Researcher: A glutamate sits on a short helix among alanines and a leucine, a charge in an otherwise greasy patch of our target, a multi-ubiquitin domain-containing protein from Pseudomonadota.

The target is: MNTSVHESKQQKHAVHIKIDEVQYVLPSNEATGAELRALVPVPGDRDLWLDVHGPKDDILIRPESNYDVKSGSDFYTAPSTINPGGM

The starting nanobody, numbered sequentially along its chain, is: EVQLLESGGGEVQPGGSLRLSCAASGFTSDRFIESWYRQAPGKQREWVSTIEYTGDTWYAESVKGRFTISRDNAKNTLYLQMSSLRAEDTAVYYCAKWVLTLEGPVYINYDYWGQGTLVTVKP

This is the structural model for those sequences.
């Protein structure tokens, strides 16, 4: 049991996502692109994308940006030299 | 018991440098993500930089080229070397640690936060 500066977010604001079909539970609905990318330590020549359903293009996750992540969000990685629309 | 303790804050003139430290104790996992955040008075907490246990690093655009995140694995201590400081860097700086735990088919990310260390860059 931790009684010092411990902040467990597991039961508060838990957010369920998938990255490359692997399920992750995040402690908050806010995360930077760097934090999201670091969940999947793939080779540095890949990018992380948010799969946006509907007519809009998928979103490239930029490390320096903050994102409002919703439960059920689907992310995928793709080689940095390839447009995910043509995978 | 787990603990994160920041230190190294203080007052500095514009263009100056500081090195922040975050000593971690009580953690047993070697699978983690460590970050620095900062919060200026009246503003939302903003991300500064992240280092992954593999050594990969990322920076907010506002600090890229001026700040360097690093880690001493033997001492379990996270650092932020800040240079070319500006008034807008004034904030309480927090270290945060995300610990990844595999439970069944799911990775669960637990977050831990320090109490913060104040950095003041004089106008």
């Amino acid at each position: 049991m931790n009684t010092s500066v411990h902040e467990s977010k597991q039961q508060k604001h838990a957010v369920h996502i998938k990255i490359d079909e692997v399920q992750y539970v995040l402690p908050s609905n806010e995360a930077t692109g760097a934090e999201l990318r670091a969940l999947v330590p793939v080779p540095g020549d890949r990018d992380l994308w948010l799969d946006v359903h509907g007519p809009k293009d998928d979103i490239l996750i930029r490390p320096e940006s903050n994102y409002d992540v919703k439960s059920g969000s689907d992310f995928y990685t793709a080689p940095s030299t390839i447009n995910p629309g043509g995978m | 018991e787990v603990q994160l303790l920041e230190s190294g804050g203080g007052e500095v003139q514009p263009g100056g440098s500081l090195r922040l430290s975050c000593a971690a104790s009580g953690f047993t996992s070697d699978r983690f993500i460590e970050s620095w955040y900062r919060q200026a008075p009246g503003k939302q907490r903003e991300w500064v930089s992240t280092i992954e246990y593999t050594g990969d690093t990322w920076y907010a655009e506002s600090v890229k080229g001026r700040f360097t995140i690093s880690r001493d694995n033997a001492k379990n201590t996270l650092y932020l070397q800040m240079s070319s400081l500006r008034a807008e860097d004034t904030a309480v700086y927090y270290c945060a640690k995300w610990v990844l735990t595999l439970e069944g088919p799911v990775y669960i990310n637990y977050d831990y936060w320090g109490q913060g260390t104040l950095v003041t860059v004089k106008p």

How do they meet?

Modeller: All structures and outcomes here are computed predictions, so real binding may differ. That glutamate, target Glu35, accepts a hydrogen bond from binder Tyr37. The binder's Ile33, Trp47, Trp58, Trp98 and Leu100 gather around the helix, while its CDR3 loop pairs backbone to backbone with the target strand at Gln23 and Val25.

Researcher: Any binding penalty from R31W+Y112L?

Modeller: Yes, a predicted penalty. Binder Arg31 grazes target Leu39 and Pro41, and binder Tyr112 rests on target His6. The mutant has no reliable placement, so neither swap can be singled out.

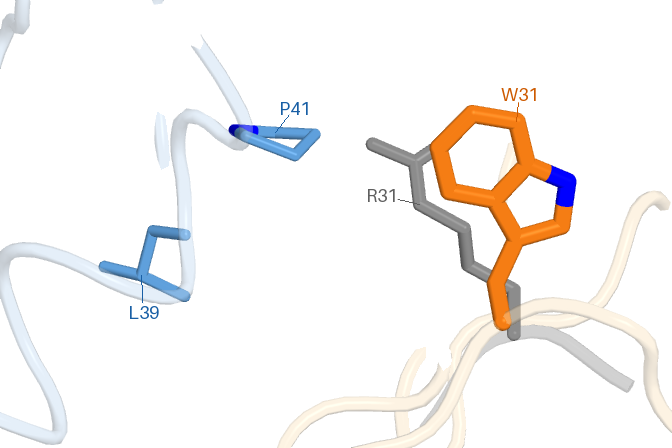
R31W overlaid on the earlier pose near target Leu39 and Pro41, with the old side chain gray, the new orange and target residues blue. Throughout, dashed lines are the polar contacts of just the one model drawn; only those that persist from model to model count as bonds in the text.

Researcher: How would I33A+W58Y change engagement with the target?

Modeller: It weakens modelled engagement. Binder Ile33 covers target Ala38 and Leu39, and binder Trp58 covers target Ala34 and Pro63. Shrinking both plausibly sacrifices hydrophobic contact, though the new pose is uncertain.

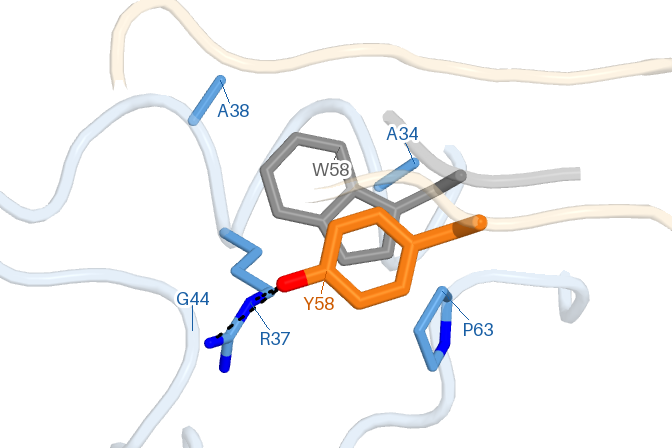
W58Y beside target Ala34, Arg37 and Pro63.

Researcher: Is L100S+Y112V tolerated without loss of affinity?

Modeller: No, predicted affinity is lost. The swaps remove a leucine lying against target Leu39 and a ring against target His6. Smaller replacements may leave both uncovered, but no dependable pose shows this.

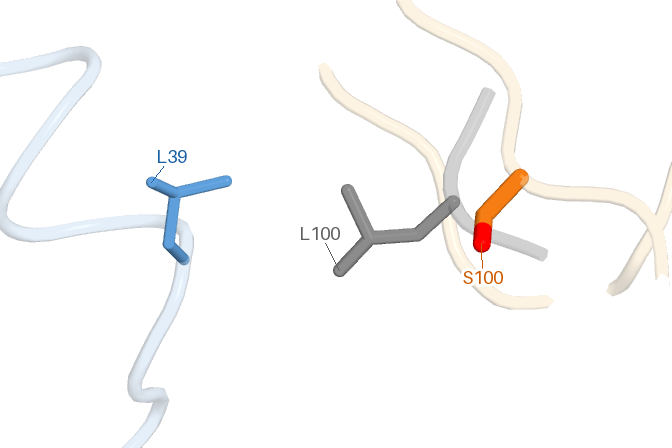
L100S overlaid on the earlier pose beside target Leu39.

Researcher: Tell me what I33Y+N109W does to affinity.

Modeller: It is expected to lower it. Binder Asn109 bonds to the backbone of target Val25 and touches Pro27, while binder Ile33 sits against the helix. The mutant's placement is unclear; large rings could crowd either spot.

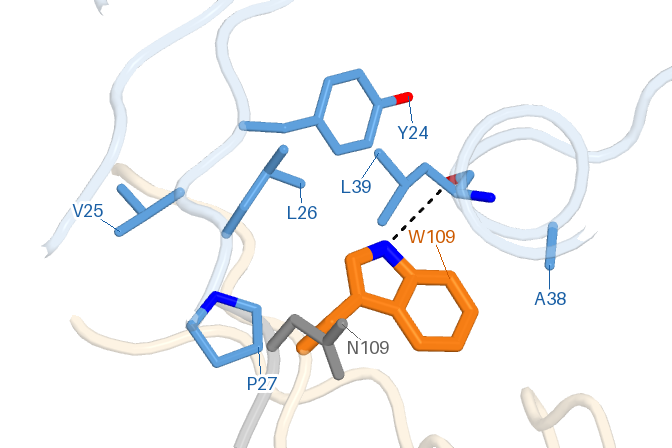
N109W near target Val25, Pro27 and Leu39.

Researcher: Does R31L+V106Y weaken or strengthen the association?

Modeller: It weakens the computed association. Binder Val106 lies against target Gln23 and Tyr24, whereas binder Arg31 is peripheral. Tyrosine may fit the strand poorly, but without a trustworthy pose that is conjecture.

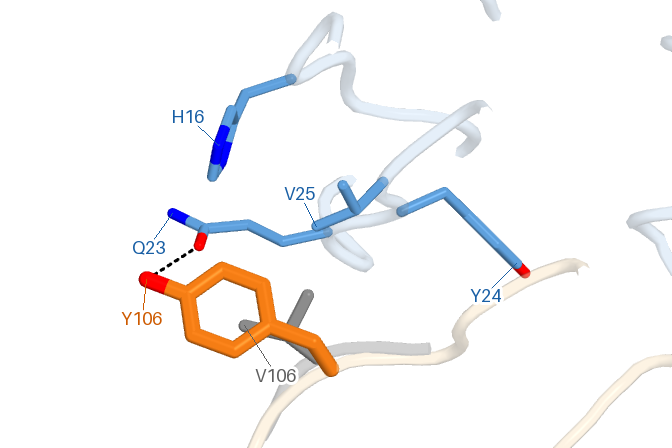
V106Y near target Gln23, Tyr24 and Val25.

Researcher: Rate N109A+D111H as positive, negative or null for affinity.

Modeller: Strongly positive in the prediction, making this the best design so far. Binder Ala109 keeps the backbone bond to target Val25 but releases Pro27. Binder His111 still touches that proline, losing the aspartate's bond to the backbone of target Lys9. Elsewhere, binder Ser35 gains a hydrogen bond to target Glu35, and binder Trp98 reaches target Ala31. A smaller residue at 109 may let the loop settle closer, though neither swap is isolated. Both carry forward.

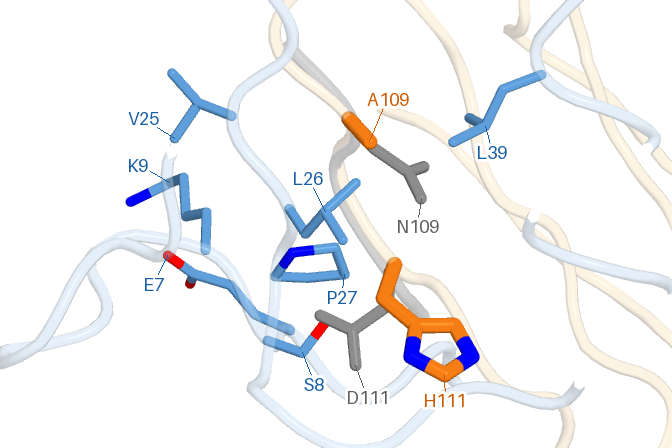
N109A+D111H near target Lys9, Val25 and Pro27.

Researcher: Does Y59F+W98F carry any binding penalty?

Modeller: Yes, a modelled one. Binder Phe98 keeps target Pro27, Glu35 and Leu39 but misses Leu26 and Ala31, which tryptophan's larger ring reaches. Binder Phe59 loses a faint touch on target Glu64. Binder Tyr37 picks up target Thr32, but the Ser35 bond disappears.

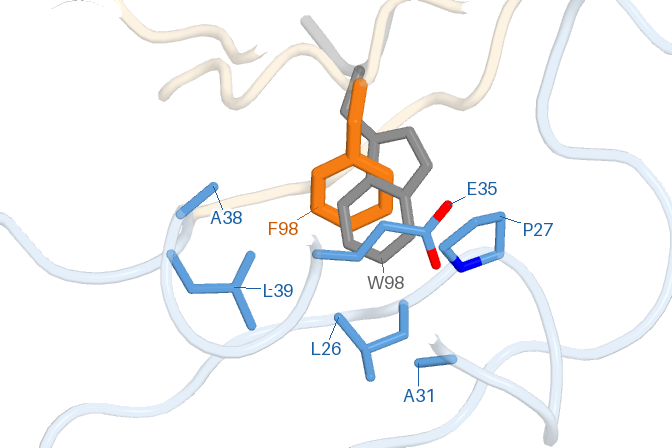
W98F among target Leu26, Pro27, Ala31, Glu35 and Leu39.

Researcher: How does engagement change with S35R+P105T?

Modeller: Predicted engagement weakens greatly, with no credible pose. Binder Pro105 only brushes target Gln23, while binder Ser35 bonds to target Glu35. Arginine offers a complementary charge, but may be too long for the space serine occupies.

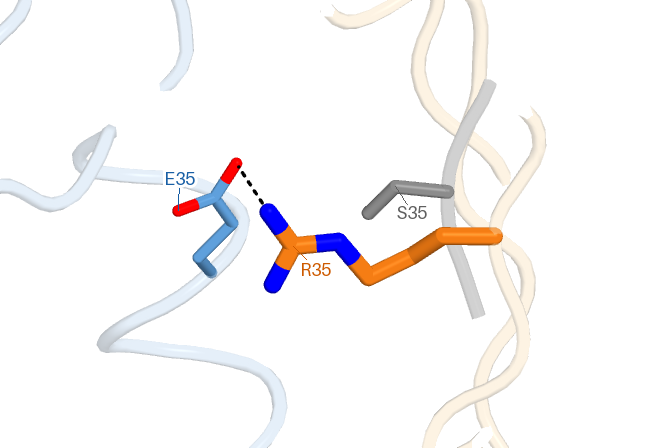
S35R beside target Glu35.

Researcher: Is I33L+V106I tolerated?

Modeller: No, computed affinity drops sharply. Both swaps look conservative, yet leucine moves a branch point against target Ala38 and Leu39, and isoleucine adds a carbon against Gln23 and Tyr24. Shape may matter beyond greasiness, although the mutant cannot be placed reliably.

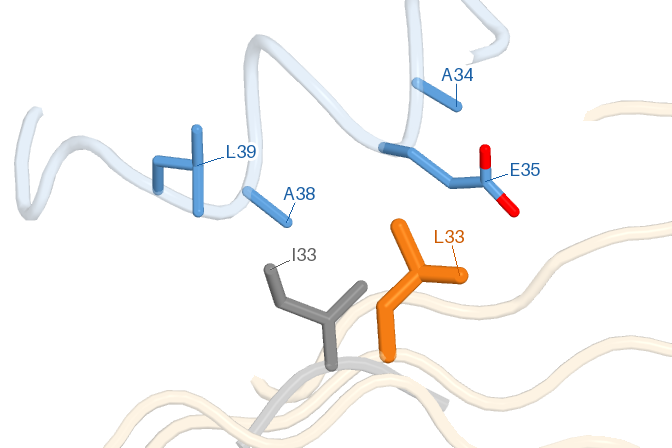
I33L facing target Ala38 and Leu39.

Researcher: What does Y53W+W98D do to affinity?

Modeller: It lowers predicted affinity severely and leaves the pose unresolved. Binder Tyr53 merely skims target Pro41, but binder Trp98 spans a broad, mostly nonpolar patch. Aspartate would uncover that patch and might repel target Glu35.

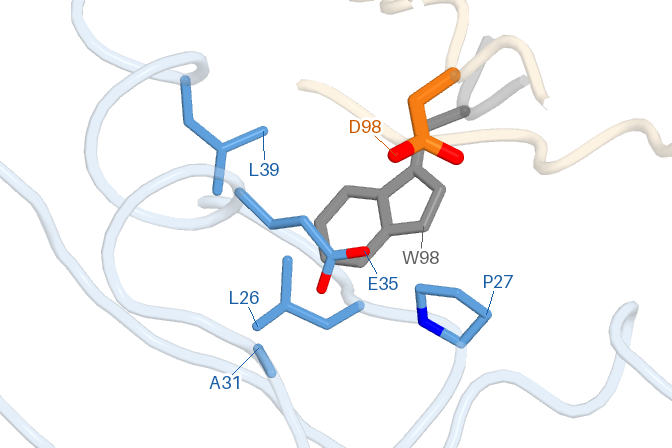
W98D among target Leu26, Ala31, Glu35 and Leu39.

Researcher: Does Y107H+A109M strengthen or weaken the association?

Modeller: It weakens the modelled association greatly. The backbone pairing survives, but binder His107 loses target Val22. Binder Met109 reaches target Pro27 and Leu39, while binder Trp98 loses target Ala31 and Leu39, and the binder's Ser35 bond goes. Methionine may compete with tryptophan for room.

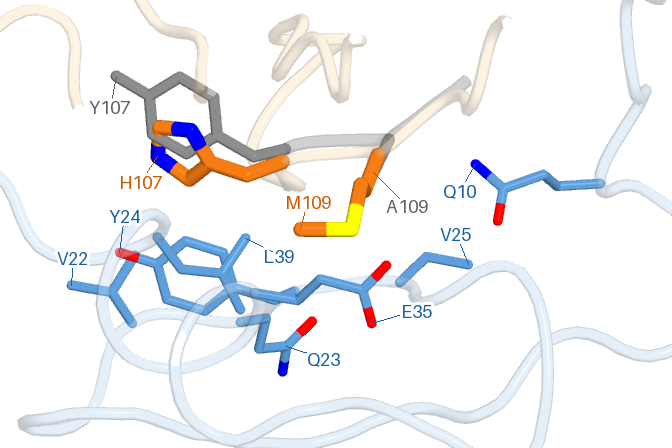
Y107H+A109M near target Val22, Tyr24, Val25 and Leu39.

Researcher: Is W58Y+Y110T positive, negative or null?

Modeller: Null, most likely, by the prediction, so neither swap is kept. Binder Tyr58 holds target Ala34 and Pro63 but drops Arg37. Binder Thr110 trades a glancing contact with target Lys9 for contact with Glu7. The binder's Ser35 bond vanishes here too, so its loss alone need not be costly.

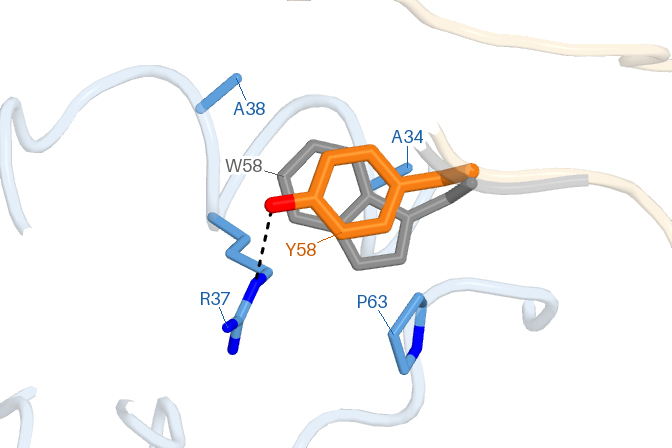
W58Y facing target Ala34, Arg37 and Pro63.

Researcher: Any binding penalty from Y107L+Y112V?

Modeller: Yes, a large predicted one. Binder Leu107 keeps the backbone bonds and target Tyr24 but, like histidine, misses Val22. Binder Val112 loses faint contacts with target His6 and Ser8. The binder shifts, parting its Ser35, Thr50 and Trp98 from target Glu35, Ala34 and Ala31, respectively. Tyrosine's reach at 107 may help anchor the loop.

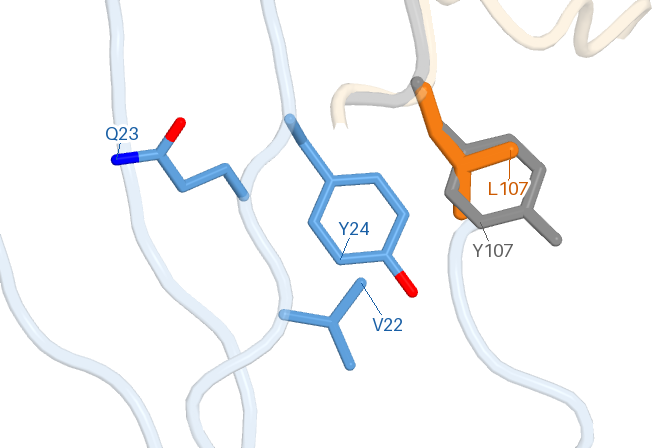
Y107L along target Val22, Gln23 and Tyr24.

Researcher: How would Y110E change engagement?

Modeller: It strengthens predicted engagement and joins the best design so far. Binder Tyr110 hardly reaches target Lys9, and glutamate finds no lasting partner, so direct contacts don't explain the gain. Attraction to that lysine from a distance is possible. Target Glu35 gains packing from binder Tyr37 and a hydrogen bond from binder Trp98, while binder Thr50 and His111 release target Ala34 and Pro27.

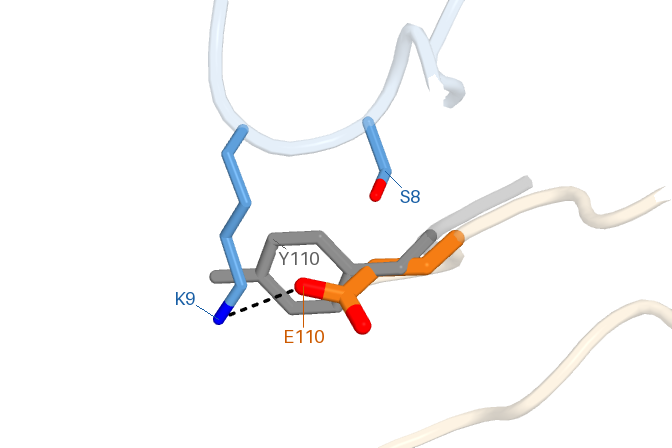
Y110E near target Ser8 and Lys9.

Researcher: Is V106I+A109S tolerated without loss of affinity?

Modeller: No, a large loss is expected. Binder Ile106 keeps target Gln23 but loses Tyr24. Binder Ser109 retains alanine's contacts with target Val25 and Leu26, though its hydroxyl may suit those nonpolar neighbours poorly. Binder His111 regains target Pro27, but packing on target Pro41, Glu35 and Pro63 thins.

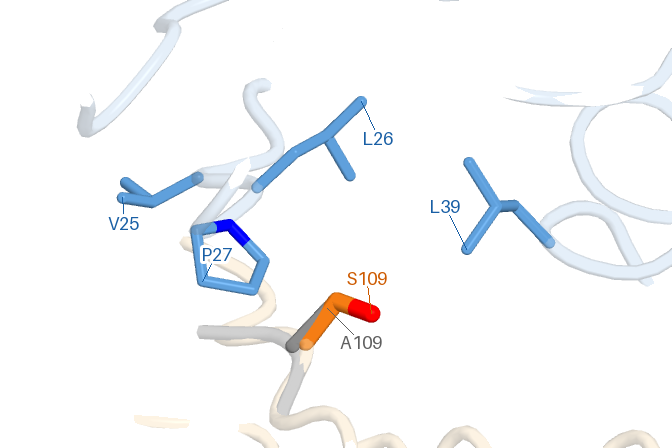
A109S beside target Val25, Leu26 and Pro27.

Researcher: Tell me what V106Y alone does to affinity.

Modeller: It lowers computed affinity. Binder Tyr106 keeps target Gln23 but exchanges Tyr24 for Val25. Isoleucine also loses Tyr24, suggesting that compact valine fits this strand better than either larger residue.

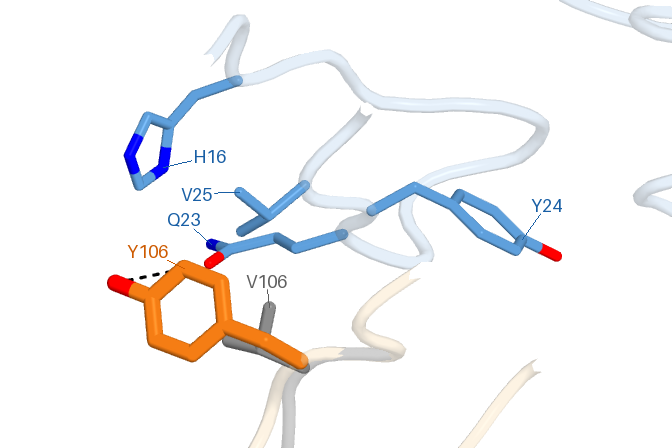
V106Y along target Gln23, Tyr24 and Val25.

Researcher: Does E52S+H111D weaken or strengthen the association?

Modeller: It strengthens the predicted association, and both swaps are kept. Binder Ser52 still touches target Ala38, and the restored binder Asp111 settles against target Pro27, which histidine only grazes. Binder Thr50 and Thr54 gain target Ala34 and Pro41, perhaps because serine lets CDR2 approach. Binder Trp98 loses target Leu26 and its bond to Glu35, and binder Tyr37 loses its packing on that glutamate. The credit cannot be divided between the swaps.

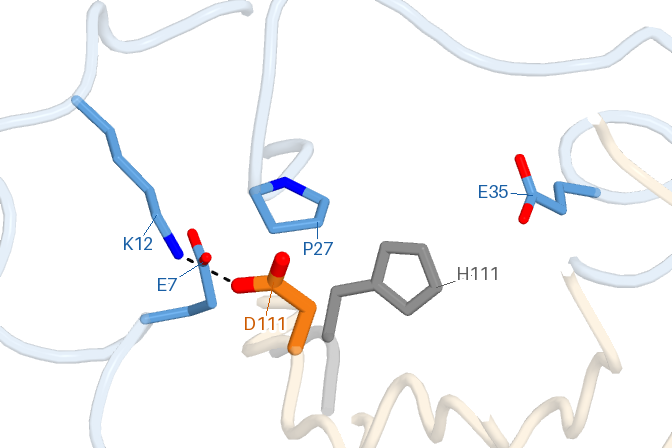
H111D near target Lys12, Pro27 and Glu35.

Researcher: Which design comes out best overall?

Modeller: The one carrying E52S+N109A+Y110E, predicted to bind far better than the start, with a confidently modelled interface: EVQLLESGGGEVQPGGSLRLSCAASGFTSDRFIESWYRQAPGKQREWVSTISYTGDTWYAESVKGRFTISRDNAKNTLYLQMSSLRAEDTAVYYCAKWVLTLEGPVYIAEDYWGQGTLVTVKP

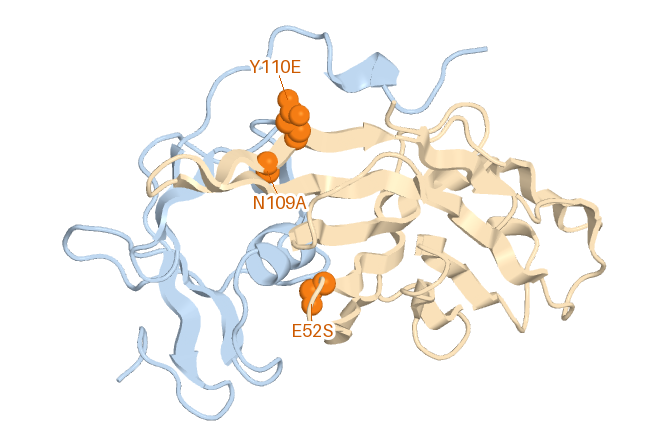
The final complex, target pale blue and binder pale orange, with side chains that differ from the start as orange spheres.

Researcher: What does this target want from a binder?

Modeller: The predictions favor nonpolar cover for the target helix from binder Ile33, Trp47, Trp98, Leu100 and an aromatic at 58, with the hydroxyls of binder Ser35 and Tyr37 meeting target Glu35. Along the target strand, they favor backbone pairing supported by the binder's compact Val106, far-reaching Tyr107 and small Ala109. At the binder's edges, they favor glutamate at 110, and serine at 52 together with aspartate at 111.

They disfavor bulk at binder positions 35, 106 and 109, reshaping Ile33, and shrinking Trp98 or Tyr107. Most of these warnings rest on paired swaps; only tyrosine at 106 is disfavored on its own.